Client: My target is a DNA-binding MarR family transcriptional regulator from Pseudonocardiaceae.

Its sequence is: MKPIGYYLKHLDTLINQSFDRALSDTDLTRRHWQLLNEARNGTLPDDPLVPDLVNRGWVAEGTLTPAGEAAFAATQTRVDTVRTALMGDLTVEEYTATVATLAKMAANLEKAHS

My starting design is an 82-residue minibinder: SRILRYMSAADQRRYFRLTPEQQRRVAELVYALGDAPRRAARSGSRVEAAEILPAVFEYPAREVKHLPPDGRQILLDQLMNL

This is the structural model for those sequences.
């Protein structure tokens, strides 16, 4: 049995690899997906990849264009494969409890560092 | 409604199949998850920020067992923003 730090690092690596596979026939990355989400929500940050989204015609004035909404929907379909694979036979209860526990661990260390 | 913006079209359809009481419960959970990062950023304290996020996730973790399948799926989709 490996320690928690191994699984945290390994799971993050596997999630990134899953995005690479899900997006392999595109030139998009996990970061492009995150920025499409931010643009859709009106919270687009100043990121080096934003000009690429603008050049594609997907983003204007910090929000998604109609072409951007279509690109978001198409990318979401691919990202759903990552979500399905990660979930496997986990229950919603198991996944939710895992996120809550990880958040508590992070909060404990933030308090310890203050 | 602002809460519907956090939901995909599929999740909006799930939401509208819920009873009014179930809608209220799901809306509270989705709003709390969507608002928590902004509250943490505005607190101006790493300790206060660190306390906001666990409380936001503890409530969904306790309450998910009381949600119908459509409500559970909406919650799961909120938590799997990878």
């Amino acid at each position: 049995m490996k320690p928690i730090g191994y699984y945290l690092k390994h799971l993050d690596t596997l999630i990134n690899q899953s995005f690479d596979r899900a997006l392999s026939d595109t030139d998009l990355t996990r970061r492009h997906w995150q920025l499409l989400n931010e643009a859709r929500n009106g919270t687009l940050p100043d990121d080096p990849l934003v000009p690429d989204l603008v050049n594609r015609g997907w983003v204007a004035e910090g929000t998604l264009t109609p072409a951007g909404e279509a690109a978001f929907a198409a990318t979401q379909t691919r990202v759903d494969t990552v979500r399905t694979a990660l979930m496997g036979d986990l229950t919603v209860e198991e996944y939710t409890a895992t996120v809550a526990t990880l958040a508590k661990m992070a909060a404990n260390l933030e308090k310890a560092h203050s | 409604s602002r809460i519907l913006r956090y939901m995909s079209a599929a999740d909006q359809r799930r939401y509208f199949r819920l009873t009014p009481e179930q809608q209220r419960r799901v809306a509270e959970l989705v709003y709390a998850l969507g608002d928590a990062p902004r509250r943490a950023a505005r607190s101006g304290s790493r300790v206060e920020a660190a306390e906001i996020l666990p409380a936001v996730f503890e409530y969904p973790a306790r309450e998910v067992k009381h949600l119908p399948p459509d409500g559970r799926q909406i919650l799961l989709d909120q938590l799997m923003n990878l």

How does it sit on the target?

Consultant: The structures are computer models and the binding effects are predicted from them, so neither is measured. The binder's fourth helix lies along the target helix running from Val92 to Lys111. Binder Arg46, Glu51 and Glu58 form salt bridges with target Glu110, Lys111 and Lys104, respectively. In the fifth helix and tail, binder Leu76, Leu79, Met80 and Leu82 cover a hydrophobic patch that includes target Phe19, Leu86, Met87 and Tyr95.

Client: Is the Phe57Ala variant predicted to be the better binder here?

Consultant: Yes, predicted better, and it becomes the running best. In the fourth helix, phenylalanine rests against target Val99, Ala100 and Ala103, whereas alanine meets only Ala100. Binder Arg38 and Ala41 gain contact with target Thr43, although binder Ala50 loses its packing. A smaller side chain may let the helices settle together more comfortably.

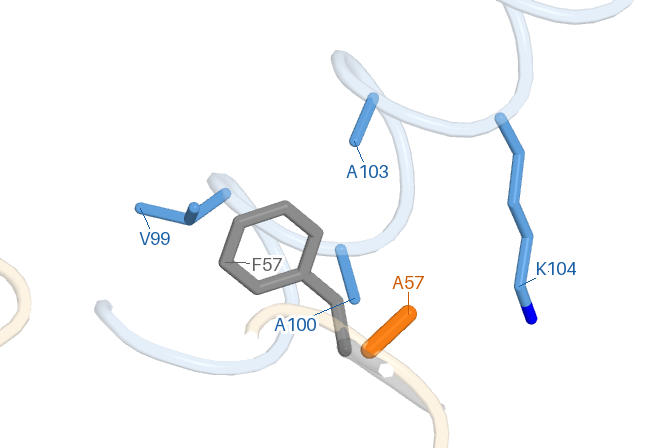
Phe57Ala beside target Val99, Ala100, Ala103 and Lys104, with the old side chain gray, the new one orange and target residues blue. Dashes in these pictures mark polar contacts in a single prediction; the text counts only contacts that most of the models share.

Client: True or false: Ala49Lys would boost the binder's affinity for the target.

Consultant: False; predicted affinity goes down. This fourth-helix alanine nestles against target Ala106 and Ala107 and has a backbone hydrogen bond to Glu110. Lysine holds no lasting contact, and a new hydrogen bond from binder Tyr59 to target Thr96 does not compensate. The spot seems too tight for a long, charged side chain.

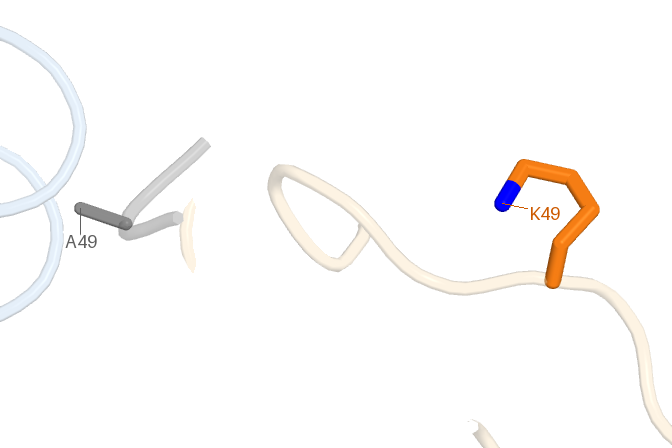
Ala49Lys, with the old binder laid onto the new pose and no target residue near enough to draw.

Client: I'm deciding whether to order Val56Ser. Does it bind better or worse than the running best?

Consultant: Worse; modelled binding drops. Valine, also in the fourth helix, only grazes target Thr96, Val99, Ala100 and Ala103. Serine loses even that, and the binder shifts position. Light hydrophobic contact may help seat this helix in a way a small polar group cannot.

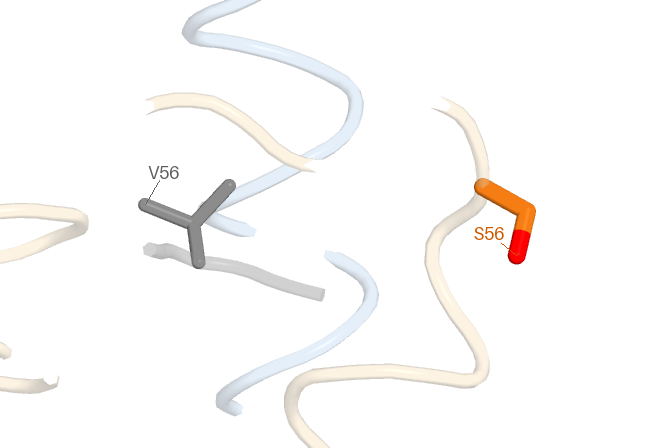
Val56Ser, with the old binder overlaid on the new pose and no target residue within drawing range.

Client: Does Val47Arg compromise recognition of the target?

Consultant: Yes, predicted recognition is compromised. This fourth-helix valine has no stable target contact in the running best, and arginine merely brushes target Lys111 and Ser114. Placing a positive charge near that lysine may be unfavorable, though contacts elsewhere are both gained and lost, which blurs the cause.

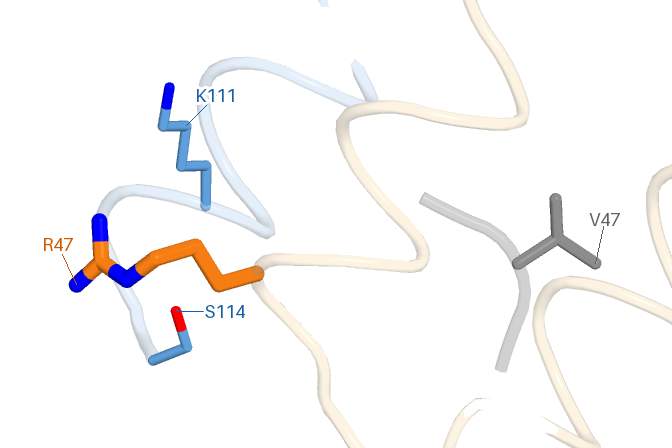
Val47Arg near target Lys111 and Ser114, with the old binder laid onto the new pose.

Client: Is Arg38Leu predicted to be the better binder?

Consultant: No, predicted worse. From the third helix, arginine leans on target Thr43. Leucine finds no steady partner, and binder Ala41 loses its hold on Thr43 too. A shorter, nonpolar side chain appears poorly matched to this polar target loop.

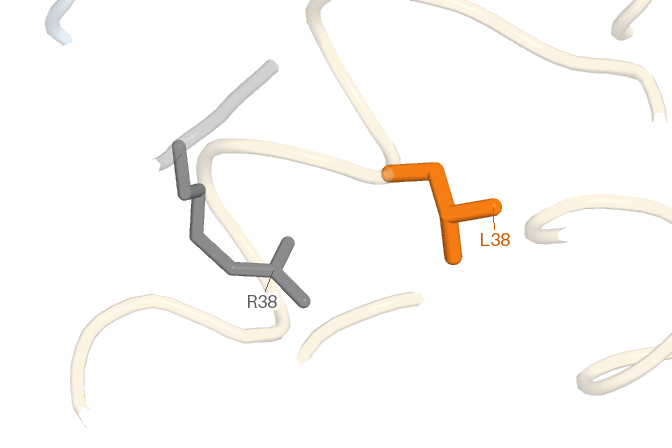
Arg38Leu, with the old binder superimposed on the new pose and no target residue close enough to show.

Client: True or false: Pro37Arg would raise affinity.

Consultant: True, computed affinity goes up, and the change is carried forward. This third-helix proline skims target Thr43, and arginine only skims Asn41 and Thr43. The benefit may therefore be indirect: binder Arg38 gains a hydrogen bond to the backbone of target Asn41, and binder Arg46 forms a salt bridge with target Glu110.

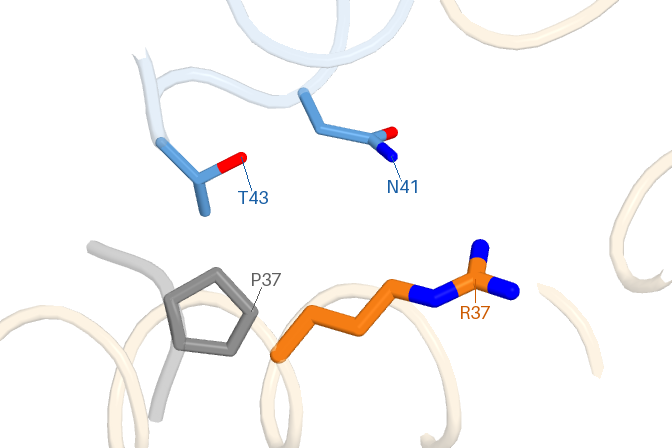
Pro37Arg beside target Asn41 and Thr43.

Client: Would Leu82Asp bind better or worse than the running best?

Consultant: Worse; predicted binding drops. The binder's terminal leucine lies against target Ile15, Phe19 and Leu86, with backbone hydrogen bonds to Arg30 and Gln34. Aspartate trades these for a salt bridge with target Arg30, apparently too little return for leaving a hydrophobic patch uncovered.

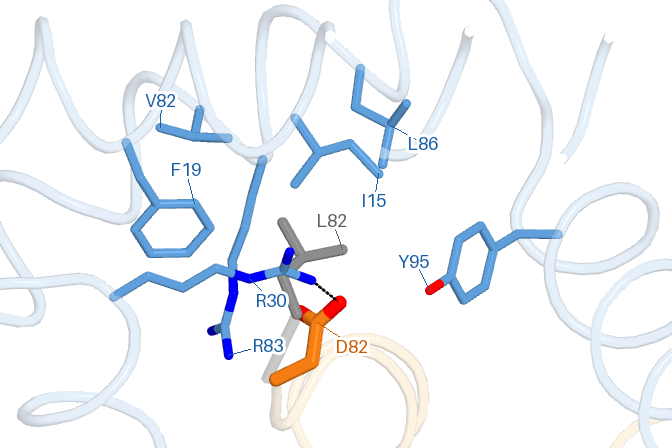
Leu82Asp among target residues including Ile15, Phe19, Arg30 and Leu86.

Client: Does Tyr6Met compromise recognition?

Consultant: Yes, predicted recognition suffers badly. The first-helix tyrosine lightly touches target Arg40 and Asn41, while methionine makes a backbone hydrogen bond to Arg40. Elsewhere, binder Leu79 and Met80 lose their packing against target Tyr95 and Leu86, respectively. The ring may support the binder's shape, but the local contacts don't explain so large a drop.

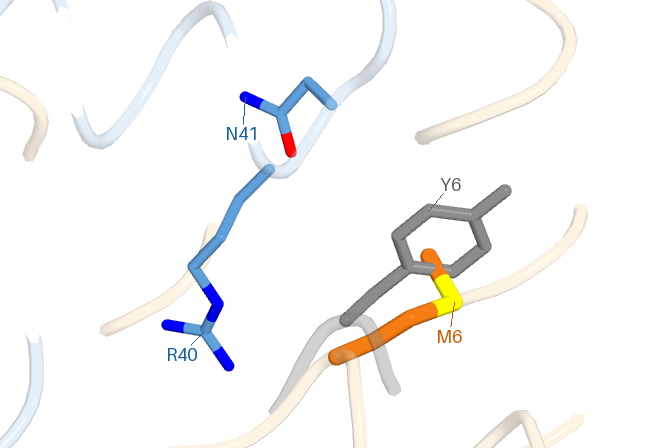
Tyr6Met next to target Arg40 and Asn41.

Client: Is the Arg38Met candidate predicted to bind better?

Consultant: No, predicted far worse. Methionine keeps contact with target Thr43 but cannot donate arginine's hydrogen bond to the Asn41 backbone. Binder Val47, Ala50 and Pro54 also lose contacts along the target helix. As with leucine, a hydrophobic chain seems no substitute for arginine's reach and polar tip.

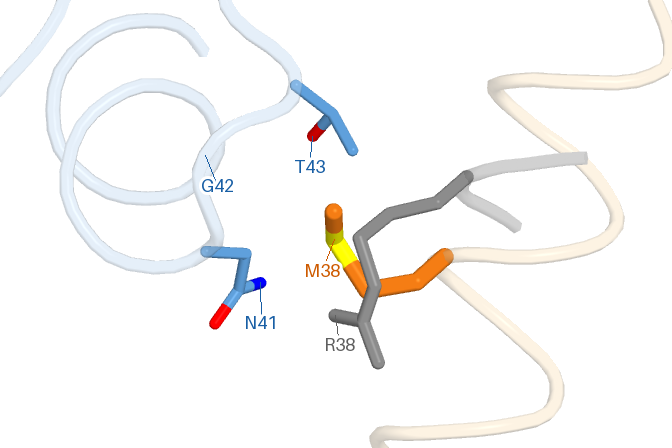
Arg38Met beside target Asn41, Gly42 and Thr43.

Client: True or false: Ala50Met would boost affinity.

Consultant: False; affinity is expected to fall. In the running best, this fourth-helix alanine fits against target Ala107 and Glu110, and methionine retains only Ala107. The extra bulk buys no new partner, suggesting that a methyl group suits this close approach between helices.

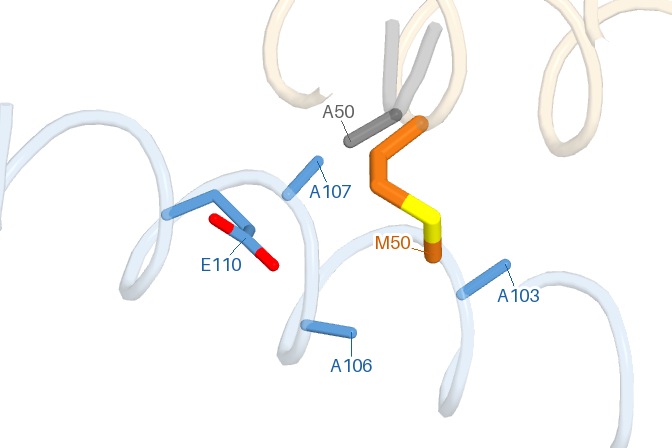
Ala50Met facing target Ala103, Ala106, Ala107 and Glu110.

Client: I'm considering ordering Asp77Asn. Is it better or worse than the running best?

Consultant: Far worse; modelled binding drops sharply. The fifth-helix aspartate forms a salt bridge with target Arg83. Asparagine still touches that arginine and makes a backbone hydrogen bond, but it is neutral. With the shapes so similar, the missing charge is a likely cause, although the binder also loses backbone hydrogen bonds to target Arg40.

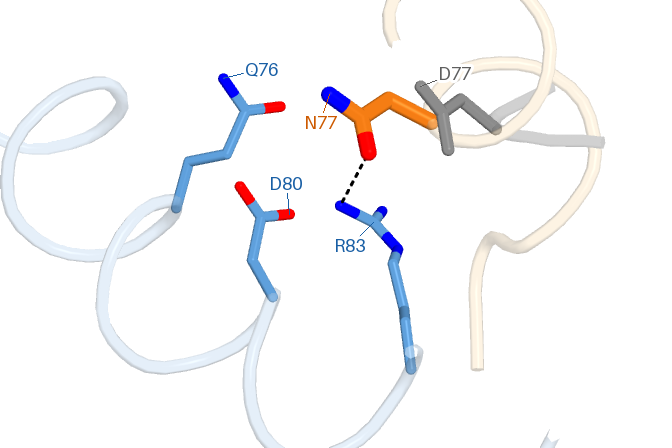
Asp77Asn near target Gln76, Asp80 and Arg83.

Client: Does Arg46Tyr compromise recognition of the target?

Consultant: Yes, severely, according to the prediction. This fourth-helix arginine lies against target Glu110 and pairs with its charge, whereas tyrosine offers only a backbone hydrogen bond. The salt bridge between binder Glu58 and target Lys104 also disappears, so the disturbance seems to spread along the helix.

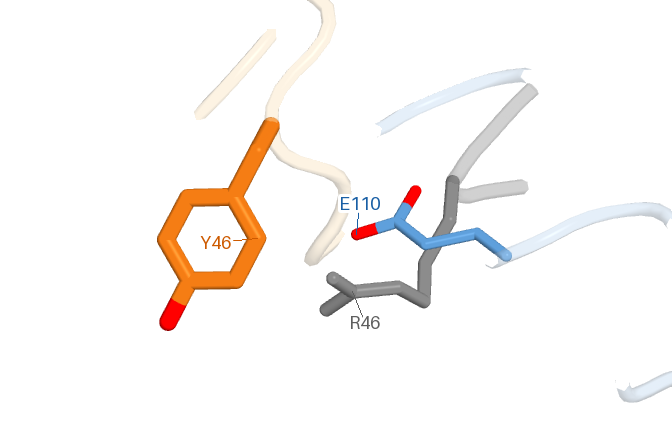
Arg46Tyr at target Glu110, with the old binder laid onto the new pose.

Client: Is Arg72Lys predicted to be the better binder here?

Consultant: Yes, predicted better, so it joins Phe57Ala+Pro37Arg in the running best. Both side chains form a salt bridge from the fifth helix to target Glu93, but lysine also settles against Val92 and Glu93. Keeping the charge with a closer fit plausibly outweighs the lost packing between binder Leu79 and target Tyr95.

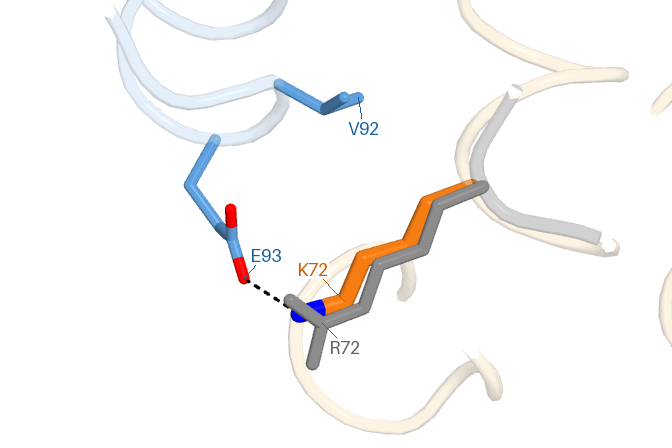
Arg72Lys beside target Val92 and Glu93.

Client: True or false: Arg46Val would increase affinity.

Consultant: False; predicted affinity falls steeply. Arginine only grazes target Glu110 in the current model, and valine actually sits against it, so local contact doesn't explain the result. Binder Val47, Pro54 and Glu58 all lose packing, however. Taken with the tyrosine candidate, this suggests that a positive charge near Glu110 helps align the helix.

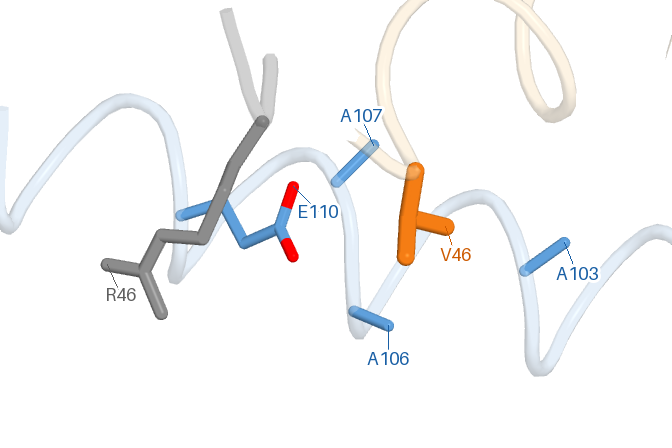
Arg46Val near target Ala103, Ala106, Ala107 and Glu110, with the old binder overlaid on the new pose.

Client: If I order Ala41Gln, should I expect better or worse binding?

Consultant: Neither, it's predicted to be about the same, so alanine stays. This third-helix position contacts target Thr43 either way, and glutamine adds hydrogen bonds to the backbone of Thr43 and Leu44. Those may only repay the cost of stripping water from a flexible side chain and fixing it in place.

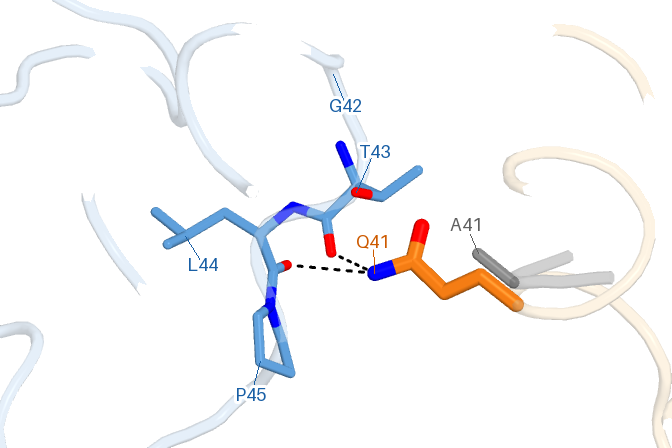
Ala41Gln along target Gly42, Thr43, Leu44 and Pro45.

Client: Does Arg38Gly compromise recognition?

Consultant: Yes, modelled recognition is weaker. Glycine gives up the hydrogen bond to the backbone of target Asn41 and scarcely reaches Thr43. Binder Asp77 also loses its salt bridge with target Arg83. Leucine, methionine and glycine all fall short here, pointing to a need for both length and polarity.

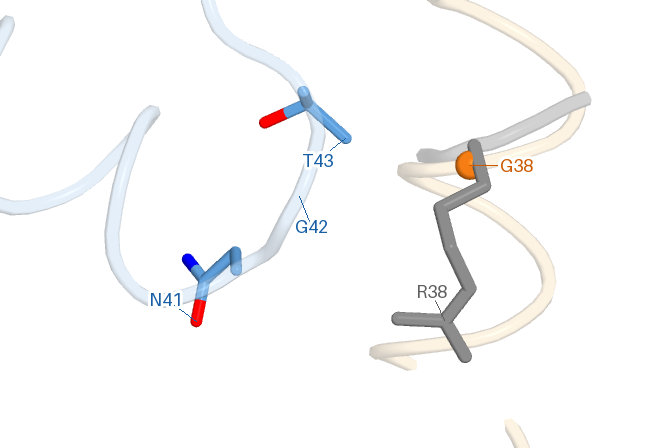
Arg38Gly next to target Asn41, Gly42 and Thr43.

Client: Is the Leu82Ala candidate predicted to be the better binder?

Consultant: No, predicted worse. Alanine keeps neither leucine's contacts with target Ile15, Phe19 and Leu86 nor its backbone hydrogen bonds, and binder Mer80's contact with target Leu86 goes too. Since alanine and aspartate both do worse, lost hydrophobic bulk is the likely common cause.

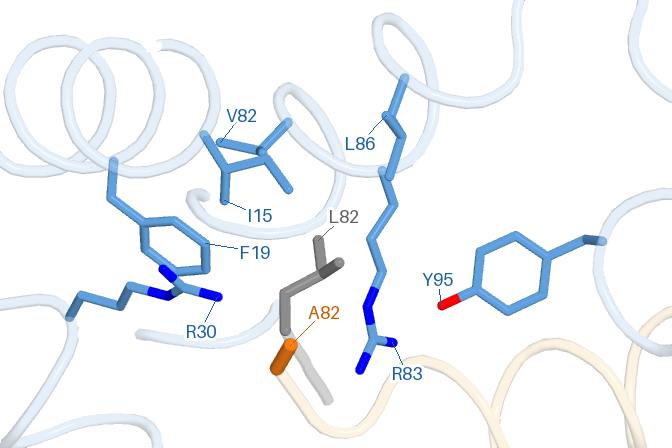
Leu82Ala among target residues including Ile15, Phe19, Arg30 and Leu86.

Client: True or false: Leu75Lys would boost affinity.

Consultant: False; computed affinity goes far down. This fifth-helix leucine has no consistent target contact, yet with lysine the binder cannot be placed reliably, so there are no new contacts to interpret. Perhaps leucine supports the binder's own fold, which a charge could disrupt.

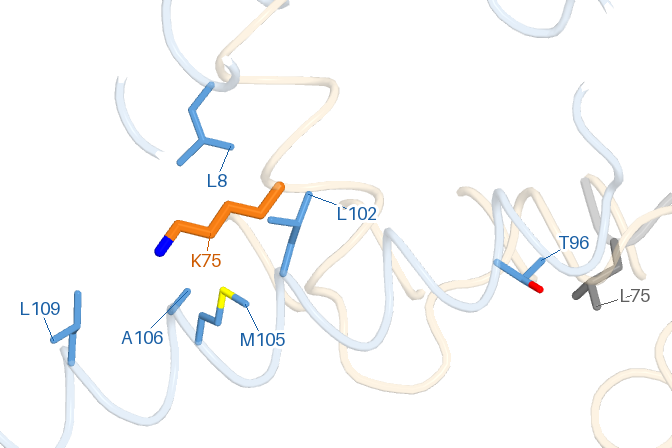
Leu75Lys laid onto the earlier design's pose, near target residues including Leu102, Met105 and Leu109.

Client: I'm deciding whether to order Pro54Ala. Does it bind better or worse than the running best?

Consultant: Far better; predicted binding improves greatly, and the change is kept. Both residues rest against target Ala103 and Lys104, while binder Leu79 regains its packing against target Tyr95. The contacts alone hardly explain the size of the gain. Proline lacks the backbone NH that helices use for hydrogen bonding, so alanine may steady the fourth helix while still fitting the space.

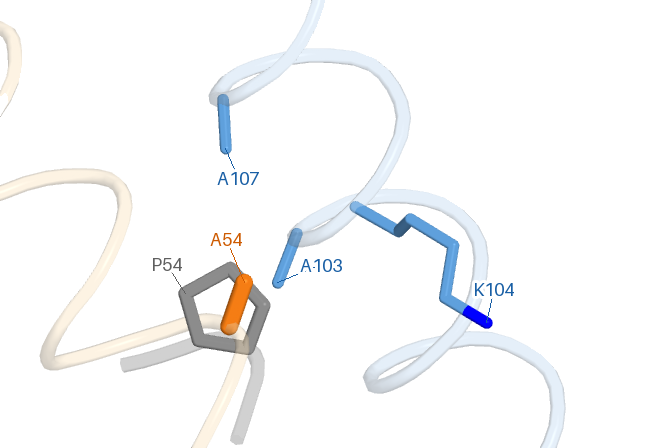
Pro54Ala facing target Ala103, Lys104 and Ala107.

Client: Which design comes out best overall?

Consultant: Pro37Arg+Pro54Ala+Phe57Ala+Arg72Lys, which is predicted to bind far better than the start and has a confidently modelled interface.

Its sequence is: SRILRYMSAADQRRYFRLTPEQQRRVAELVYALGDARRRAARSGSRVEAAEILAAVAEYPAREVKHLPPDGKQILLDQLMNL

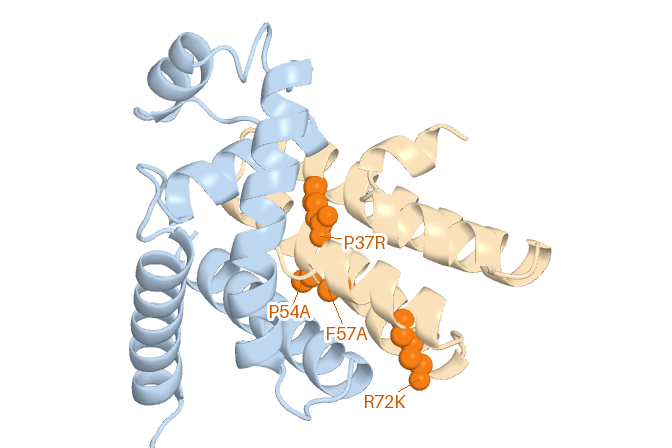
The whole final complex, with the target pale blue, the binder pale orange and the side chains that differ from the start as orange spheres.

Client: What does this target want from a binder?

Consultant: The predictions favor small side chains where the binder's fourth helix meets the target's alanine-rich face: alanine at 49, 50, 54 and 57, with valine retained at 56. Around these they favor complementary charges, pairing binder Arg46, Glu58, Lys72 and Asp77 with target Glu110, Lys104, Glu93 and Arg83, respectively. Large hydrophobic side chains at binder 76, 79, 80 and 82 cover the patch around target Phe19, Leu86, Met87 and Tyr95, while binder Arg38 reaches the backbone of target Asn41.

They argue against bulk or proline on the close-fitting helix face, removing the charges at binder 38, 46 or 77, and shrinking or charging Leu82. They also favor keeping binder Tyr6, Val47 and Leu75, since a residue that makes little contact in a given model can still be costly to replace.